The nanobody covered a mixed surface of helix, strand and loop on its target, a HicB family antitoxin from a type II toxin-antitoxin system of Chloroflexota. Hydrophobic side chains lay there alongside charged residues and accessible backbone. All structures and effects described here came from computational prediction, not measurement, and real binding may differ.

Target sequence: MTQRFAISVALDDYGHLTGSVPALEGCAATGRDMEEMLERLEEEVKLQLTDRGEIDGDIELVGYDIRVV

Starting nanobody: QVQLVESGGGLVQAGGSLRLSCAASGSVSSILLMGWYRQAPGKERELVAAIFIEIGRKYYADSVKGRFTISRDNAKNTVYLQMNSLKPEDTAVYYCAAFLTSTRKNYWGQGTQVTVSS

This is the structural model for those sequences.
């Protein structure tokens, strides 16, 4: 089963991209470009779901809501 | 799934101007973000300016604010970087980059050299 998570994306003052998952409190990751950030964010989602005992197959990050910081 | 073709680099005296262009072709409808990175010898690649395509949100590194302007020609899928008041510290290879939601990958141009002499 594929679990889907909407994400928010922001670009900070240092030129880094930050992604967060509103549905998972404190779930965020940062990268120097979109690809690096998404890879790290996906890992963070998997870790949080495992800690909660809620992992159920693959995950997919969706939505890409661009936020003003 | 996209090709990026850069142009407009070169040699210029301090205080001068250059305009870089980056034309995107291929699967351009899924581009979320286009921008310019630069890398000077001995330094890490850094983001200079970016534009989020659908919403038009622009970003500039602090070191270029007020001097550089990123813009887009939607009809041509082309992004420009107008660089004014150039300084020797702006000397670098400038790379165009695009991130596509369909592939979840960054795509990079070959780079164009910008050299600012004092």
């Amino acid at each position: 089963m594929t679990q889907r998570f909407a994400i928010s994306v922001a670009l900070d003052d240092y030129g880094h991209l930050t992604g967060s998952v509103p549905a998972l409190e404190g779930c965020a990751a940062t990268g120097r470009d979109m690809e690096e950030m998404l890879e790290r964010l996906e890992e963070e989602v998997k870790l949080q779901l495992t800690d909660r005992g809620e992992i159920d197959g693959d995950i997919e990050l969706v939505g890409y809501d661009i936020r003003v910081v | 799934q996209v090709q990026l073709v850069e142009s407009g680099g070169g040699l210029v005296q301090a205080g001068g101007s250059l305009r870089l262009s980056c034309a995107a072709s291929g699967s351009v409808s899924s581009i979320l973000l286009m921008g310019w990175y630069r890398q000077a010898p001995g330094k890490e690649r850094e983001l200079v300016a970016a534009i989020f395509i659908e919403i038009g949100r622009k970003y500039y590194a602090d070191s270029v604010k007020g001097r550089f302007t990123i813009s887009r020609d939607n009809a041509k899928n082309t992004v420009y970087l107008q660089m004014n008041s150039l300084k020797p510290e702006d000397t670098a290879v400038y790379y165009c980059a695009a991130f596509l939601t369909s592939t979840r990958k960054n795509y990079w141009g070959q780079g164009t050299q910008v050299t600012v002499s004092s």

Numbering is sequential along each chain and follows no antibody scheme. At the start, the binder's CDR2 rested on target Leu11, Gly15, Ile66 and Val68, while CDR1 met target Tyr64 and Ile66. CDR3 reached target Asp33, Met34, Glu35, Leu38, Glu42 and Tyr64, and the framework touched target Leu11, Gly15 and Arg32.

## Variant 1: Arg57→Tyr

With Arg57→Tyr in CDR2, the binder's affinity was predicted to rise above that of the starting design. Both side chains packed against target Val68, but an aromatic ring may have suited that nonpolar partner better than a flexible, charged chain. Binder Leu33 also gained contact with target Met34. The substitution was carried forward.

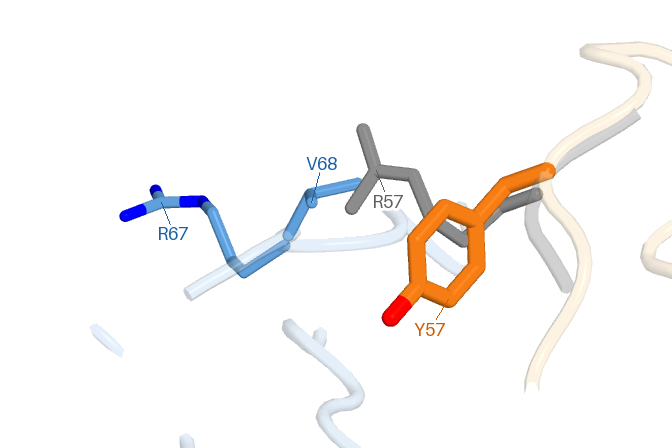
Arg57→Tyr beside target Arg67 and Val68, with the old side chain gray, the new one orange and target residues blue. Only one of the repeated predictions is pictured each time, with dashes for its possible hydrogen bonds; the discussion ignores those that don't recur across predictions.

## Variant 2: Arg104→Thr/Asn106→Tyr

The Arg104→Thr/Asn106→Tyr variant was expected to bind far less tightly than the best design so far. In CDR3, Asn106 had hydrogen-bonded to target Asp33 and, through its backbone, to Glu35, while Arg104 had only grazed the target. The variant could not be placed reliably and was dropped. Lost charge near acidic residues or crowding by tyrosine could have been responsible.

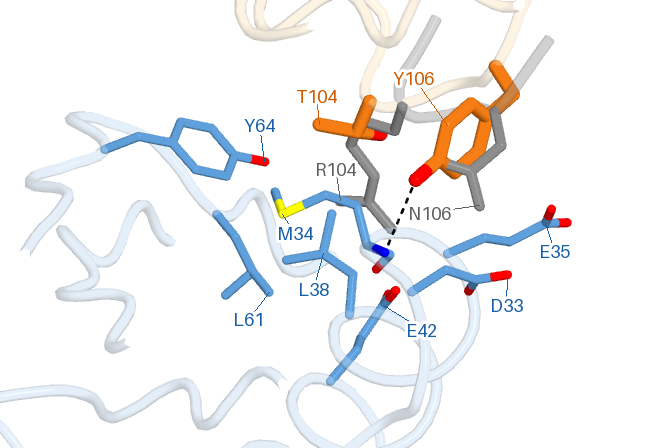
Arg104→Thr/Asn106→Tyr with target Asp33, Glu35, Glu42, Leu61 and Tyr64.

## Variant 3: Tyr59→Val

Next came Tyr59→Val in CDR2. Relative to the best design so far, predicted affinity was sharply lowered. Tyrosine had lain against target Leu11 and Gly15 and hydrogen-bonded to the backbone of Asp13 and Gly15. No dependable binding arrangement emerged with valine, which lacks a hydroxyl and was probably too short to span this patch. Tyrosine stayed.

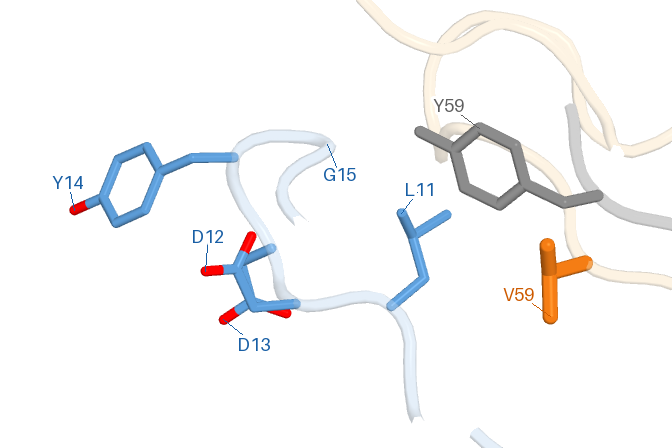
Tyr59→Val beside the target stretch from Leu11 to Gly15.

## Variant 4: Lys105→Arg

The computed effect of Lys105→Arg on binding was about neutral. This CDR3 lysine had packed against target Glu35, which arginine only brushed. Keeping a positive charge beside the glutamate may have mattered more than the exact fit. The substitution was not adopted.

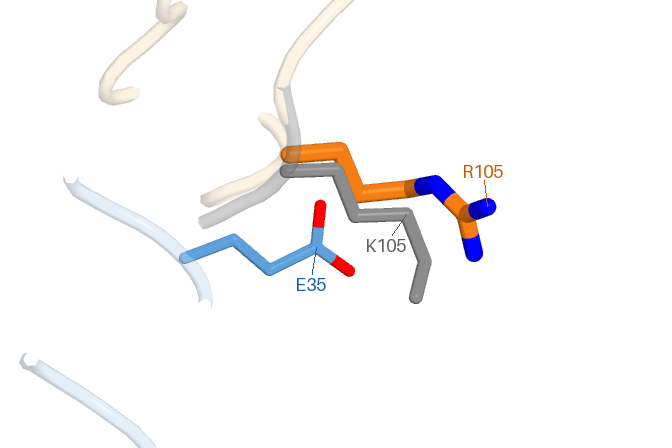
Lys105→Arg next to target Glu35.

## Variant 5: Phe52→Tyr/Tyr59→Ile

When the binder carried Phe52→Tyr/Tyr59→Ile, its modelled affinity fell steeply. In CDR2, Phe52 had bridged target Leu11 and Ile66, and Tyr59 had bonded to the target's backbone. The variant had no convincing position on the target and was discarded. Isoleucine may have shared valine's shortcomings at position 59, although a hydroxyl among the nonpolar neighbours of position 52 could also have hurt.

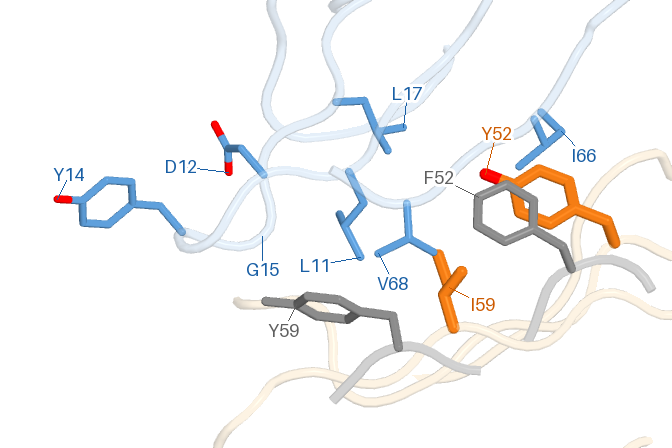
Phe52→Tyr/Tyr59→Ile with target Leu11, Tyr14, Gly15, Ile66 and Val68.

## Variant 6: Phe99→Arg/Asn106→Tyr

Taken as a pair, Phe99→Arg/Asn106→Tyr gave far weaker predicted binding than the best design so far. Phe99 in CDR3 had nestled against target Met34, Leu38 and Tyr64, where a charge would probably be costly to bury. However, the binder also lost the asparagine that bonded to target Asp33, and the complex was too uncertain to show new contacts. Neither substitution could be blamed alone, and neither was kept.

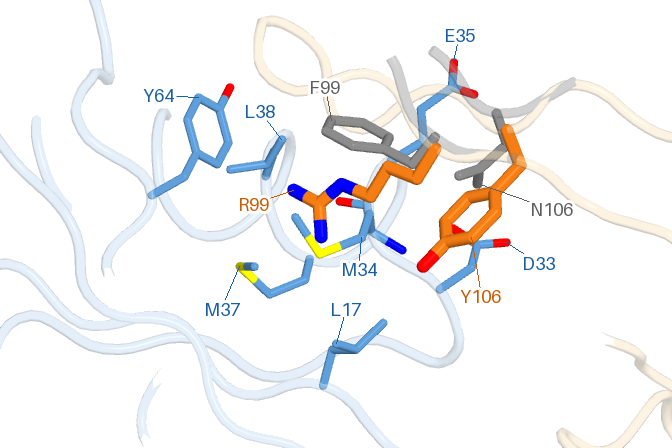
Phe99→Arg/Asn106→Tyr laid onto the earlier design's pose, with target Asp33, Met34, Glu35, Leu38 and Tyr64.

## Variant 7: Thr101→Val/Arg104→Lys

Thr101→Val/Arg104→Lys followed, both in CDR3. Predicted affinity was neither clearly raised nor lowered. Valine, similar in shape to threonine, maintained the packing against target Tyr64. Lysine replaced arginine's glancing contacts with a salt bridge to target Glu60, while binder Leu33 lost its packing against target Met34. Gains and losses may have cancelled, and the pair was set aside.

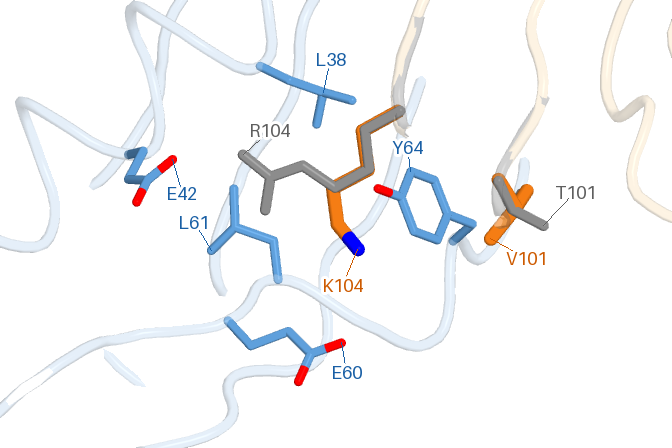
Thr101→Val/Arg104→Lys with target Leu38, Glu42, Glu60, Leu61 and Tyr64.

## Variant 8: Tyr59→Trp/Arg104→Lys

The predicted effect of Tyr59→Trp/Arg104→Lys on binding was strongly favorable. Tryptophan kept the contacts with target Leu11 and Gly15, added Tyr14, and hydrogen-bonded to the backbone of Asp12 instead of Asp13 and Gly15. Lysine again paired with target Glu60. Because that bridge had brought no net gain alongside Thr101→Val, the broader ring seemed the likelier contributor, though it was never tested alone. Both substitutions were carried forward.

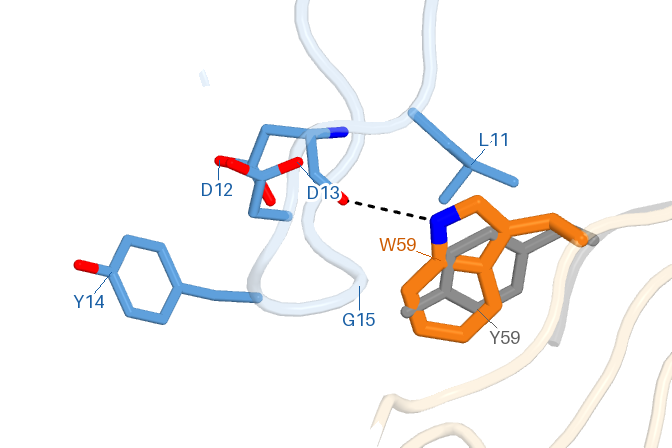
Tyr59→Trp against target Leu11, Asp12, Asp13, Tyr14 and Gly15.

## Variant 9: Leu33→Met/Asn106→Val

With Leu33→Met/Asn106→Val, the binder's affinity was expected to rise. In CDR1, methionine lightly touched target Met34, as leucine had, and also grazed Leu11. Valine gave up the hydrogen bond to target Asp33 but packed against Asp33 and Glu35, preserving the backbone bond to Glu35. Binder Leu32 lost contact with target Ile66. The added packing may have outweighed these losses, and the pair joined the best design so far with their separate shares unresolved.

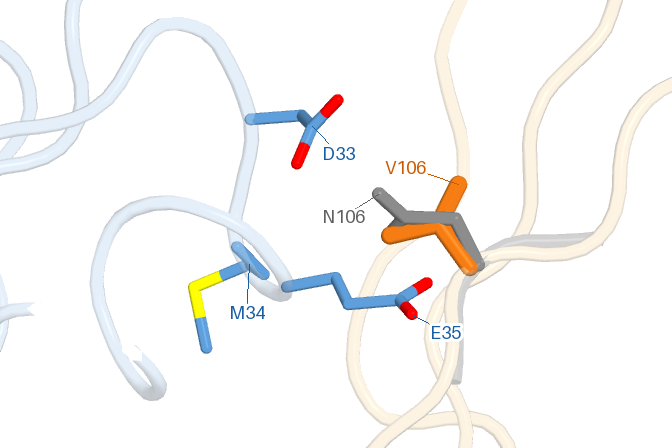
Asn106→Val beside target Asp33, Met34 and Glu35.

## Variant 10: Ala50→Leu

The next substitution was Ala50→Leu in CDR2. Relative to the best design so far, computed affinity was lowered. Leucine packed against target Leu11, which alanine had scarcely reached, but the binder's framework Leu47 lost its own contact with that residue. The larger side chain apparently displaced a useful neighbour, and alanine was retained.

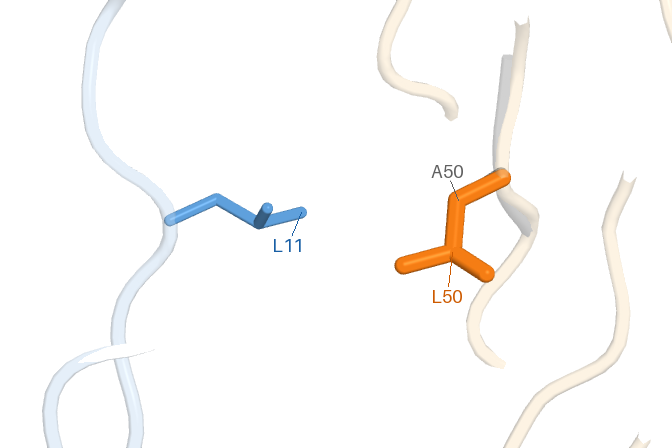
Ala50→Leu next to target Leu11.

## Variant 11: Tyr57→Glu/Thr101→Ser

The modelled effect of Tyr57→Glu/Thr101→Ser on binding was severely detrimental. Glutamate only skimmed target Val68, where tyrosine had packed, and serine lost threonine's steady contact with target Tyr64. Binder Phe52 and Trp59 picked up contacts with target Val68, evidently without compensating. Both substitutions removed nonpolar surface, a plausible cause of the decline, and both were rejected.

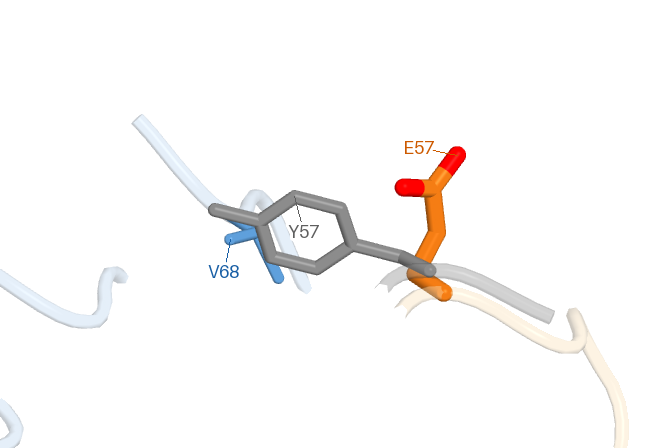
Tyr57→Glu beside target Val68.

## Variant 12: Lys104→Ala

Taken alone, Lys104→Ala was predicted to leave the nanobody binding far less tightly than the best design so far. Alanine could not form lysine's salt bridge to target Glu60, and no trustworthy complex was obtained. This CDR3 position appeared to need length, positive charge or both, which the original arginine had also supplied. Lysine remained.

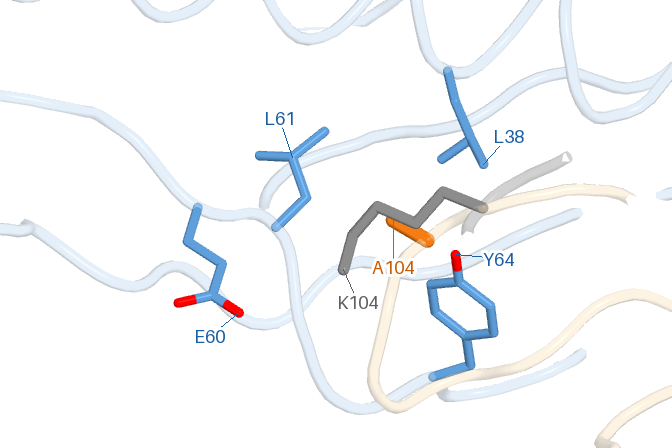
Lys104→Ala with target Leu38, Glu60, Leu61 and Tyr64.

## Variant 13: Phe52→Leu/Thr101→Ser

When the binder carried Phe52→Leu/Thr101→Ser, its predicted affinity fell a long way. Leucine kept phenylalanine's contact with target Ile66 but lost Leu11. Binder Leu47 and Ile55 also lost their packing against target Leu11 and Ile66, respectively. Serine still met target Tyr64 this time, joined by binder Lys104. The losses clustered around position 52, suggesting that its ring supported nearby packing, although serine could have contributed. The pair was dropped.

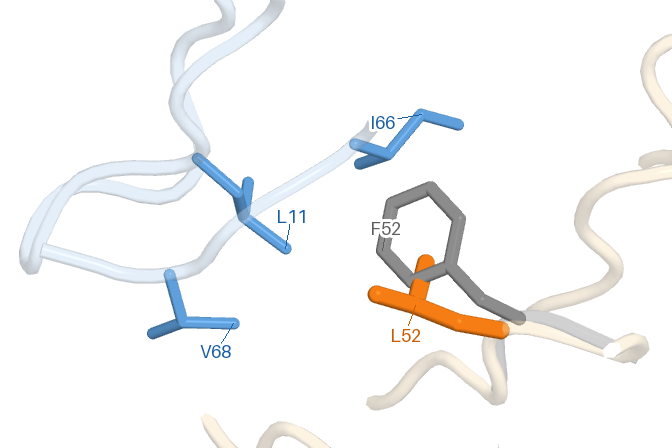
Phe52→Leu among target Leu11, Ile66 and Val68.

## Variant 14: Phe52→Tyr/Val106→Ile

The Phe52→Tyr/Val106→Ile variant was expected to bind much less tightly than the best design so far. Tyrosine still met target Leu11 and Ile66, and isoleucine preserved valine's contacts with target Asp33 and Glu35, so the local contacts did not explain the result. Elsewhere, binder Tyr37 lost its hydrogen bond to the backbone of target Arg32, and binder Lys105 its packing against target Glu35, while binder Leu32 regained target Ile66. Neither substitution was kept.

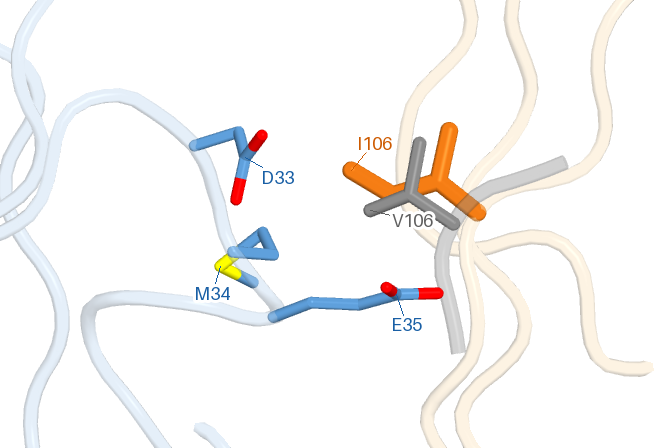
Val106→Ile beside target Asp33, Met34 and Glu35.

## Variant 15: Thr101→Pro

Then came Thr101→Pro in CDR3. Relative to the best design so far, modelled affinity was essentially unchanged. Proline rested against target Tyr64 as threonine had, suggesting that compact packing mattered more here than a hydroxyl. Threonine stayed.

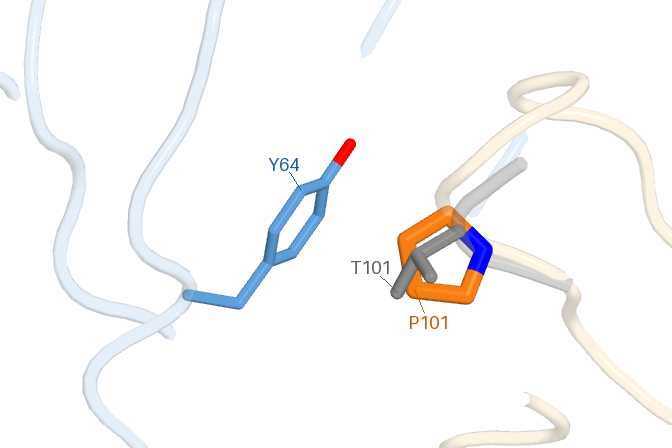
Thr101→Pro next to target Tyr64.

## Variant 16: Trp59→Tyr/Thr101→Val

The predicted effect of Trp59→Tyr/Thr101→Val on binding was detrimental. Tyrosine hydrogen-bonded to the backbone of target Asp12 and Gly15 but lost tryptophan's contact with Tyr14, and valine only brushed target Tyr64. Binder Leu47 lost target Leu11, and binder Asp62 approached the similarly charged target Asp13. The new hydrogen bonds apparently did not repay these costs, and the pair was not adopted.

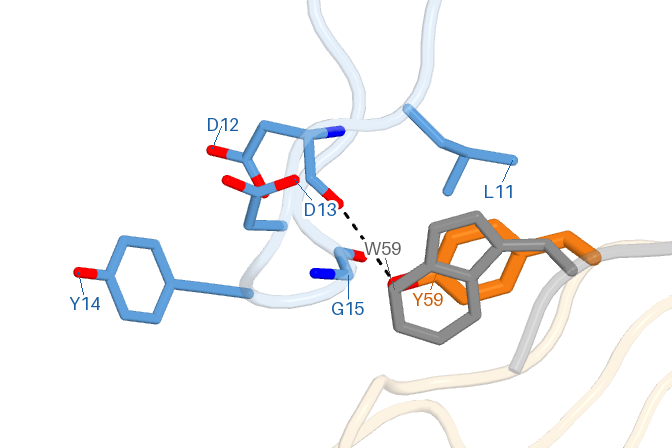
Trp59→Tyr beside the target stretch from Leu11 to Gly15.

## What the predictions favored

The best design overall was variant 9, which carried Leu33→Met/Arg57→Tyr/Tyr59→Trp/Arg104→Lys/Asn106→Val. Its interface was modelled with confidence, and it was predicted to bind far better than the starting nanobody.

Final nanobody: QVQLVESGGGLVQAGGSLRLSCAASGSVSSILMMGWYRQAPGKERELVAAIFIEIGYKWYADSVKGRFTISRDNAKNTVYLQMNSLKPEDTAVYYCAAFLTSTKKVYWGQGTQVTVSS

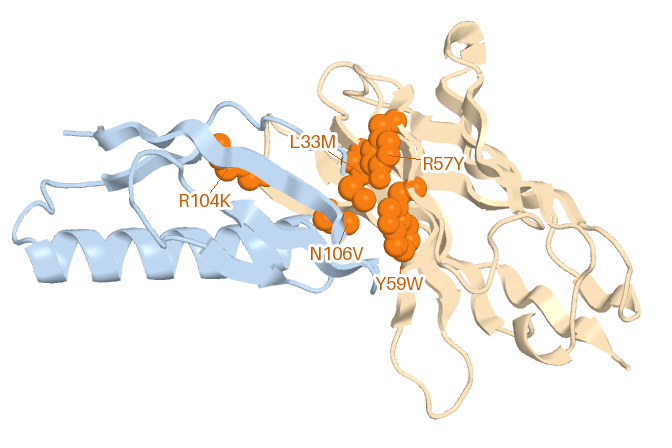
The whole final complex, with the target pale blue, the binder pale orange and side chains that differ from the start as orange spheres.

The predictions favored an aromatic CDR2: Phe52 across target Leu11 and Ile66, Tyr57 on target Val68, and Trp59 over target Leu11, Tyr14 and Gly15. In CDR3, they favored Phe99 against target Met34, Leu38 and Tyr64, and a long, positive side chain at 104, where lysine reached target Glu60. Binder Val106 fitted beside target Asp33 with its backbone bond to target Glu35 intact. The preferences at binder positions 52, 99 and 106, and for tryptophan over tyrosine at 59, rested on paired substitutions and were less certain. Position 101 tolerated proline, and 105 tolerated arginine.

Single substitutions argued against valine at 59, alanine at 104, and leucine at 50, where a small residue seemed to leave room for framework Leu47. Paired ones cautioned against leucine or tyrosine at 52, glutamate at 57, isoleucine at 59, arginine at 99, serine at 101, and tyrosine or isoleucine at 106. Overall, the predictions favored a binder that laid rings on the target's hydrophobic patches and offered positive charge to its acidic residues without crowding neighbouring contacts.